User: The target is a Roadblock/LAMTOR2 domain-containing protein: MAKGLEETLDDLQEIEGVEACILYRIDGVPITLRARGYQEHLLETMFWLEKQIKQVLGEMNKEGLTETIFYFRSNRILMAPSSRSTVLVTITDAEANQQLTSLETLRASKIIGECVT

The starting binder is a nanobody: EVQLVESGGGVVQPGGSLRLSCAASGFGFIIQPMYWYRQAAGIERELIARITLGGSAYYVDSVKGRFTISRDNSENTMYLQMNSLRAEDTGLYYCAAIALPISTGTFYLYWGQGTLVTVSS

This is the structural model for those sequences.
């Protein structure tokens, strides 16, 4: 695993309000993960994400998709394709700075795409 | 650093049984959920079972009723009992775990190297 990838995830995880960041293969298999503290719902969220990645990105693997955001009462989930074969997911609390976390997720997804080919 | 090592794979006849093990080793860590994935030739790796630290298990439909996941938290070891094996169960079986290295305070995902299961006559 490239050092640039790990540092990128570390930097993303350090942003205020980011609860977890997960790099997935496009087939829904998690590659690597950072998570702040123990969160029981993380496991359920990861199973849900696997389904969304397989279904949404498999059917909507179209030009122009840059980010998908899911808004929940207590959290937001940002999904950004990072390459043809990978997707970066950022999970934040609902109070996180959305503009900052979205921009940093997109920046991280580009860097990760350059690390993975 | 946490390492996961799978064992127990082998060649077995259809209808047979195998028991896989995944042992976690390293210093200063706490293992949370553990997972079994499998990958057949030409097919994407798929989740087949998950077990929480508290022992709650989940299975995909294709293995439900035939496979049993369990864990021994005192040994940091997870098991997969595979019964009524079929040709389509052939593949490389991977262990994964989310763990907390005490020194970091951050949860990470770890993967094993896989153990091969072949179901053939």
């Amino acid at each position: 695993m490239a050092k640039g990838l790990e540092e990128t995830l570390d930097d993303l995880q350090e942003i205020e309000g980011v609860e977890a960041c997960i790099l997935y293969r496009i087939d829904g298999v998690p590659i690597t993960l950072r998570a702040r503290g123990y969160q029981e719902h993380l496991l359920e969220t990861m199973f849900w994400l696997e389904k969304q990645i397989k279904q949404v990105l498999g059917e909507m693997n179209k030009e122009g998709l840059t980010e998908t955001i899911f808004y929940f009462r207590s959290n937001r989930i940002l999904m950004a394709p990072s390459s043809r074969s990978t997707v970066l997911v950022t999970i934040t609390d609902a109070e996180a700075n959305q503009q900052l976390t979205s921009l940093e997720t997109l920046r991280a997804s580009k860097i990760i795409g350059e690390c993975v080919t | 650093e946490v390492q996961l090592v799978e064992s127990g794979g082998g060649v077995v006849q259809p209808g047979g049984s195998l028991r896989l093990s995944c042992a976690a080793s390293g210093f200063g860590f706490i293992i949370q959920p553990m997972y079994w994935y499998r990958q057949a030739a030409g097919i994407e790796r798929e989740l087949i079972a998950r077990i929480t630290l508290g022992g709650s298990a989940y299975y995909v439909d294709s293995v439900k009723g035939r496979f049993t996941i369990s864990r021994d938290n005192s040994e940091n070891t997870m098991y997969l009992q595979m019964n009524s094996l079929r040709a389509e169960d052939t593949g490389l079986y991977y262990c994964a775990a989310i763990a907390l290295p005490i020194s970091t305070g951050t949860f990470y995902l770890y993967w094993g190297q896989g153990t091969l299961v072949t179901v053939s006559s």

Where do they meet?

Model: The site covers target strand residues Ile31 to Arg36, loop residues on either side, and helical Leu42, Leu43, Met46 and Phe47. The nanobody lays CDR3 along the strand, supported by its other CDRs and framework. Numbering is sequential along each chain. Every structure and binding change here is a computed prediction, not a measurement.

User: What does Tyr108Asn do in CDR3?

Model: It is predicted to be harmful. Binder Tyr108 rests against target Arg34, and with asparagine the nanobody cannot be placed reliably. The small amide probably cannot replace the ring's broad surface, so tyrosine stays.

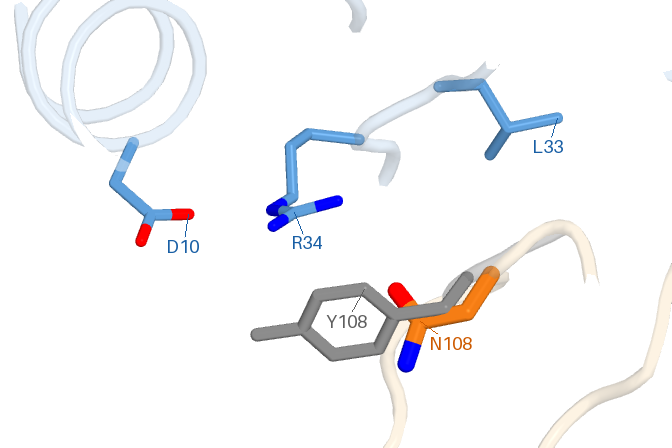
Tyr108Asn, old side chain gray and new orange, with target Asp10, Leu33 and Arg34 in blue. These views use one predicted model apiece and draw its polar contacts as dashes; the text goes by what most predictions agree on, which may be fewer bonds.

User: And Phe107Ser, next door?

Model: This is predicted to be highly beneficial, and it becomes the working design. Phenylalanine lies against target Gly37 and Tyr38. Serine keeps the backbone hydrogen bond to target Ala35 and adds a bond to Gly37's backbone, while binder Leu100 settles against Gly37. A small hydroxyl side chain seems to suit this exposed backbone.

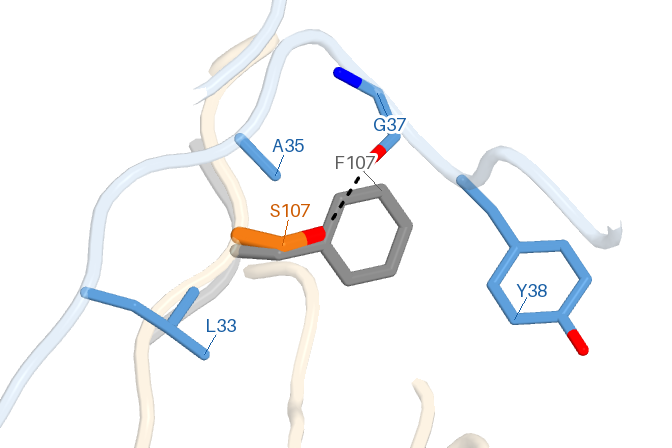
Phe107Ser with target Leu33, Ala35, Gly37 and Tyr38.

User: How does Ser107Leu compare?

Model: It is predicted to be deleterious, so serine remains. Leucine keeps the backbone pairing and touches target Ala35 and Gln39, but that apparently does not repay the lost Gly37 hydrogen bond.

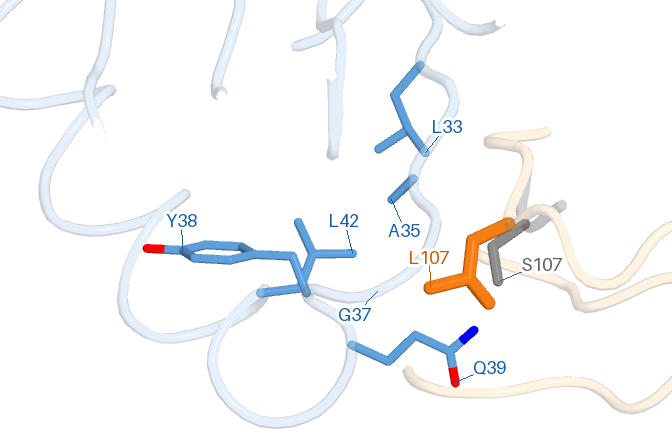
Ser107Leu with target Ala35, Gly37, Gln39 and Leu42.

User: What about Thr106Phe, also in CDR3?

Model: The mutation is predicted to be harmful and is dropped. Threonine contacts target Arg34, whereas the ring reaches Gln13 and Arg36 instead, perhaps a poor trade given their polarity.

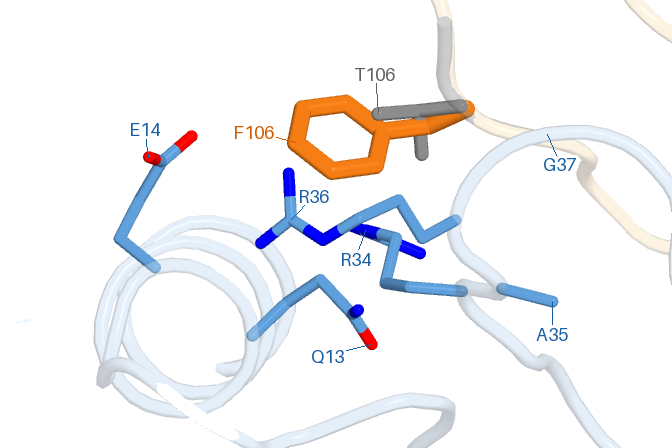
Thr106Phe with target Gln13, Arg34 and Arg36.

User: Suppose Leu53Arg in CDR2 comes with Leu100Glu and Ser103Arg in CDR3?

Model: Together they are predicted to be helpful, and all three join the working design. Binder positions 53 and 103 make no lasting contact before or after. Glu100 only grazes target Gly37 and Tyr38, where leucine sits against Gly37. The contacts do not explain the gain, and no single mutation can take credit.

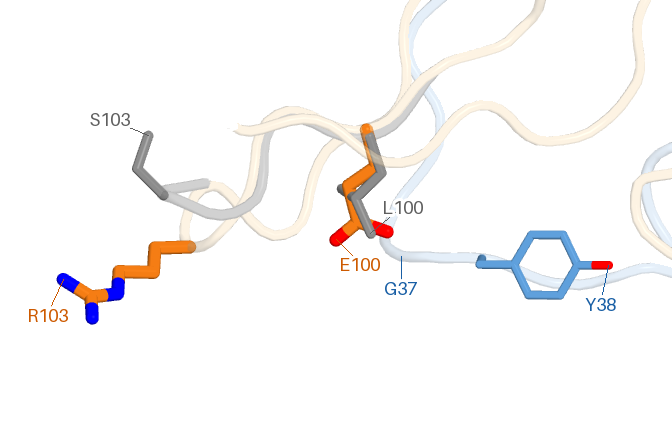
Leu100Glu and Ser103Arg with target Gly37 and Tyr38.

User: What happens with Tyr108Phe?

Model: Removing the hydroxyl is predicted to be deleterious, so tyrosine is retained. Both rings lean on target Arg34, and binder Glu100 even gains a hydrogen bond to the backbone of target Tyr38, leaving the loss unexplained.

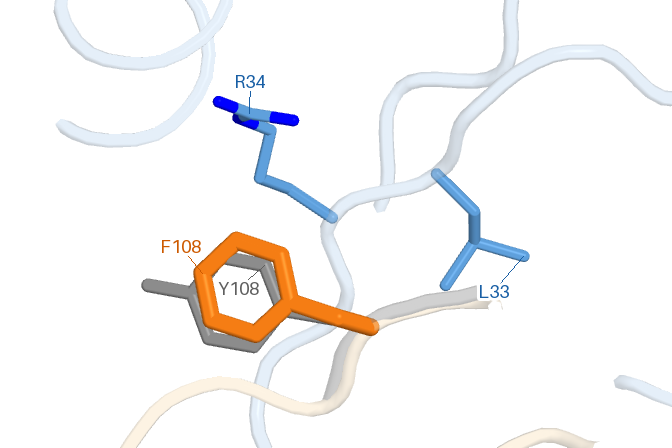
Tyr108Phe with target Leu33 and Arg34.

User: And Leu109Asp, further along CDR3?

Model: This step is predicted to be severely harmful and is discarded. Leucine covers target Pro30, Ile31, Thr32 and Leu33, while aspartate yields no dependable arrangement of the complex. Burying a charge on this largely nonpolar patch is probably costly.

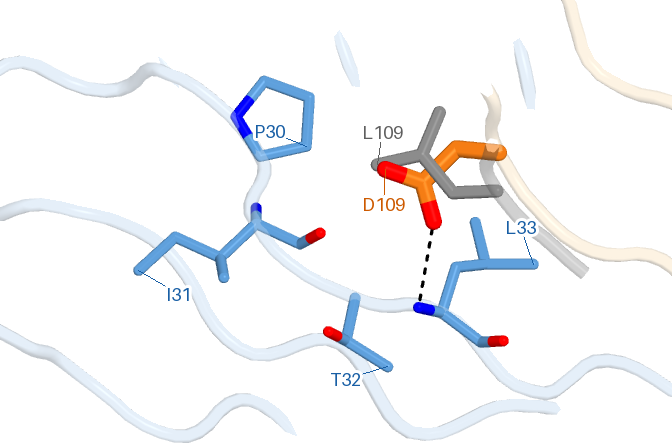
Leu109Asp with target Pro30, Ile31, Thr32 and Leu33.

User: What about Leu109Trp?

Model: Tryptophan is predicted to be beneficial and is carried forward. It keeps target Pro30, Thr32 and Leu33, gives up Ile31 and reaches Met46, which binder Ile98 stops touching. The larger ring plausibly helps by bridging strand and helix.

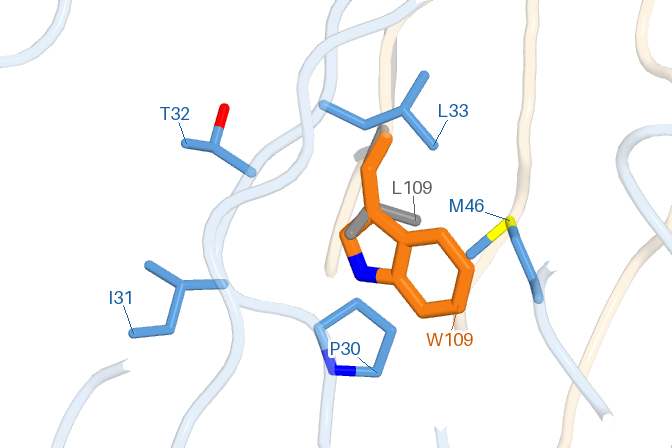
Leu109Trp with target Pro30, Thr32, Leu33 and Met46.

User: How do Arg50Tyr and Thr52Tyr in CDR2 fare alongside Tyr108Phe?

Model: The set is predicted to be strongly deleterious, and none is kept. Binder position 50 still meets target Leu43, and 108 still meets Arg34. Tyr52 presses on target Glu40 and Leu43, where threonine only brushes Leu43. Tyr108Phe is unfavorable alone, and the new CDR2 rings may add crowding, but their shares cannot be separated.

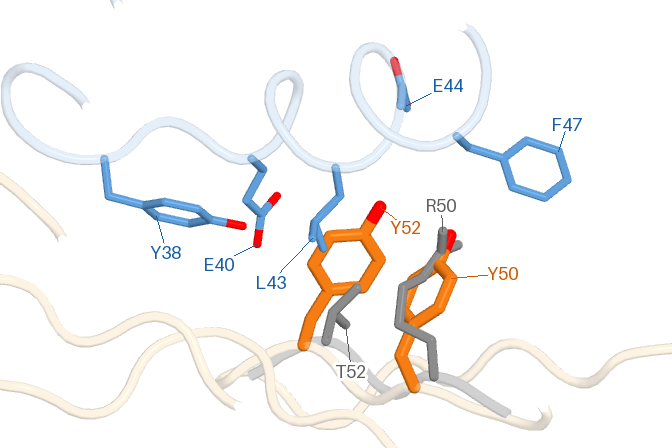
Thr52Tyr and Arg50Tyr with target Glu40, Leu43 and Phe47.

User: What does Ser107Thr do?

Model: It is predicted to be neutral, and the working design keeps serine. Threonine preserves the hydrogen bonds to target Ala35 and Gly37, supporting the case for a small hydroxyl residue. It adds packing against Ala35, while binder Gly105 loses its backbone bond to Gly37, changes that may cancel.

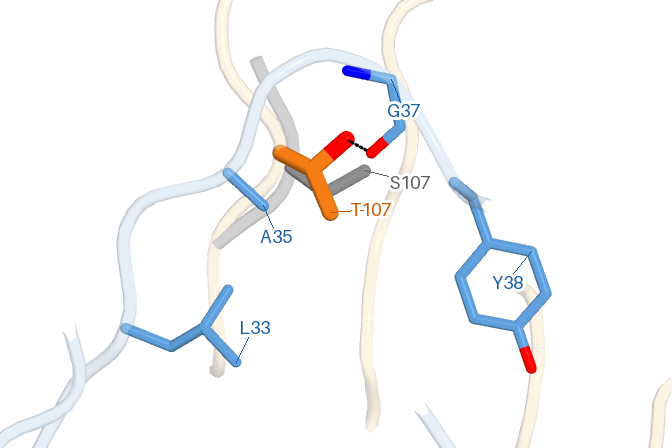
Ser107Thr with target Leu33, Ala35, Gly37 and Tyr38.

User: And Gln32Leu and Tyr35Phe in CDR1, combined with Trp109Thr?

Model: That combination is predicted to be very harmful and is set aside. Beforehand, binder Gln32 contacts target Tyr38, and binder Tyr35 skims target Leu43. Afterward, no trustworthy placement emerges. Losing tryptophan's reach from target Pro30 to Met46 is a likely contributor, though this step does not isolate it.

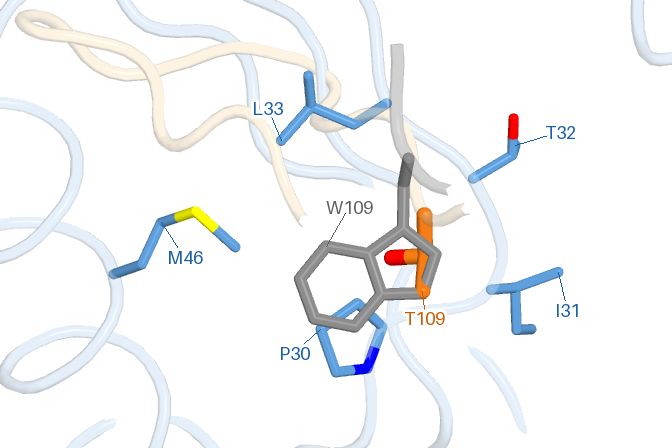
Trp109Thr, with the variant laid onto the earlier design's pose, beside target Pro30, Thr32, Leu33 and Met46.

User: What of Thr106Glu, Ser107Pro and Trp109Leu together?

Model: They are predicted to be highly deleterious, so the working design stands. The original residues engage the target from Pro30 to Gly37, but the variant's position is uncertain. Leucine at 109 is workable in earlier designs, though less favored. Proline is a suspect because it lacks both serine's hydroxyl and a backbone NH, but glutamate may also contribute.

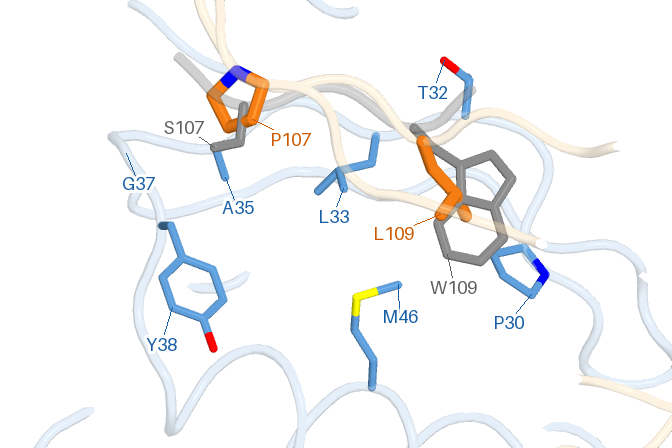
Trp109Leu and Ser107Pro with target Pro30, Leu33, Ala35, Gly37 and Met46.

User: How does Pro101Arg in CDR3 fare?

Model: It is predicted to be helpful and enters the working design. Neither residue touches the target consistently, and binder Thr106 loses contact with target Arg34, so the contacts offer no explanation. Altered loop flexibility or charge is a possibility.

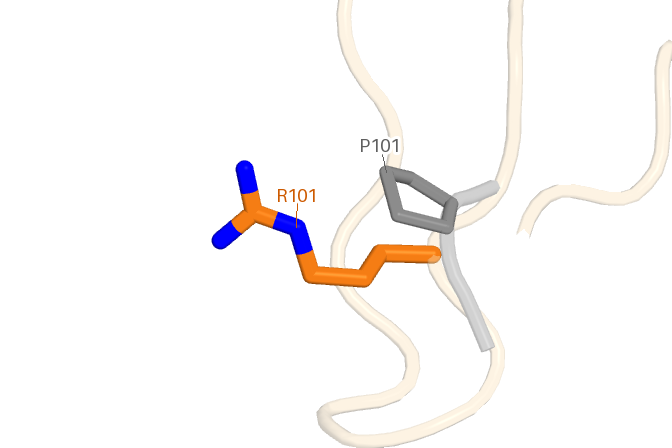
Pro101Arg, with no target residue close enough to be drawn.

User: And Ile98Asn, near the start of CDR3?

Model: Asparagine is predicted to be very harmful, so isoleucine stays. Ile98 now nestles against target Tyr38, whereas asparagine scarcely reaches target Leu33. Binder Tyr35 gains contact with target Leu43, apparently too little to replace that hydrophobic packing.

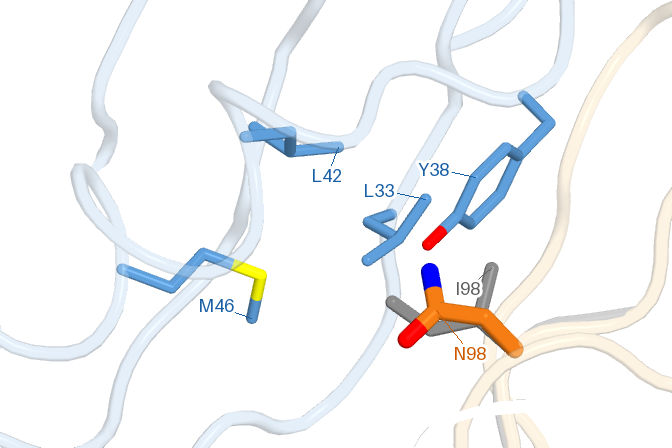
Ile98Asn with target Leu33, Tyr38, Leu42 and Met46.

User: What does Ser107Tyr give?

Model: This mutation is predicted to be deleterious and is not adopted. Tyrosine retains the backbone bond to target Ala35 and reaches Gln39 and Leu42, but forfeits the Gly37 bond. Binder Gln32 and Pro33 also lose target Tyr38, and binder Glu100 loses Gly37, suggesting that the ring pushes this target loop away.

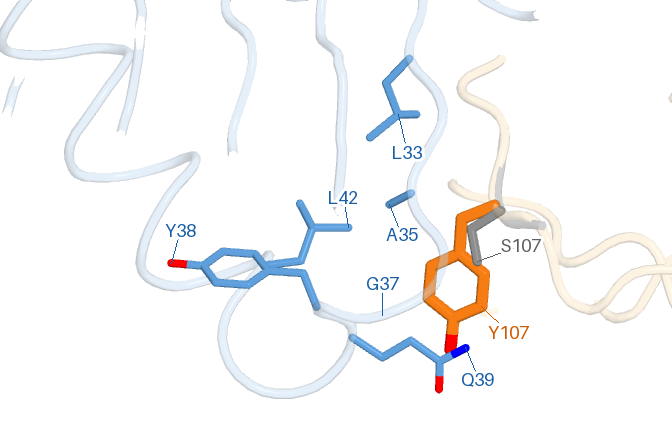
Ser107Tyr with target Ala35, Gly37, Tyr38, Gln39 and Leu42.

User: And Glu100Tyr?

Model: The swap is predicted to be harmless but brings no clear gain, so glutamate remains. Either side chain lies against target Gly37, and binder Thr106 regains target Arg34 without evident benefit. Position 100 seems tolerant.

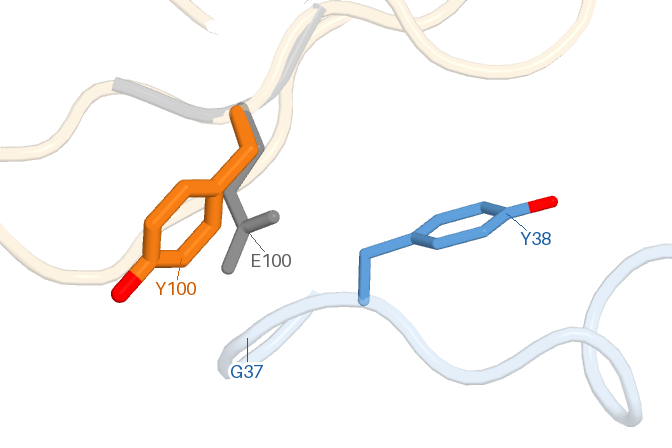
Glu100Tyr with target Gly37 and Tyr38.

User: Which design ranks best overall?

Model: The one carrying Leu53Arg, Leu100Glu, Pro101Arg, Ser103Arg, Phe107Ser and Leu109Trp. Its predicted binding is far better than the starting nanobody's, and its interface is modelled with confidence.

Its sequence is: EVQLVESGGGVVQPGGSLRLSCAASGFGFIIQPMYWYRQAAGIERELIARITRGGSAYYVDSVKGRFTISRDNSENTMYLQMNSLRAEDTGLYYCAAIAERIRTGTSYWYWGQGTLVTVSS

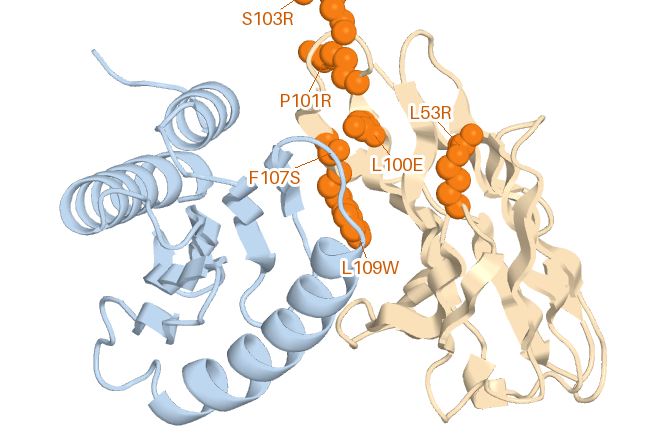
The final complex, target pale blue and binder pale orange, with side chains that differ from the start as orange spheres.

User: What does this target want from a binder?

Model: The predictions favor a CDR3 that pairs with the target's backbone at Ala35 and Gly37, with serine or threonine at binder position 107. They favor tyrosine at 108 against target Arg34, and a large hydrophobic residue at 109, preferably tryptophan, over target Pro30, Thr32, Leu33 and Met46. Isoleucine suits 98 beside target Tyr38, and threonine is preferred to phenylalanine at 106. Arginine is favored over proline at 101, for unclear reasons.

Around this core, binder Gln32 and Pro33 meet target Tyr38, binder Arg50 and Tyr58 meet the helix, and framework Tyr37, Arg45 and Trp111 cover target Val29, though none is varied alone.

The predictions argue against bulk at 107, replacing Tyr108 even with phenylalanine, aspartate at 109 and asparagine at 98. Proline at 107 and extra rings in CDR2 also look risky, on evidence from combined mutations only.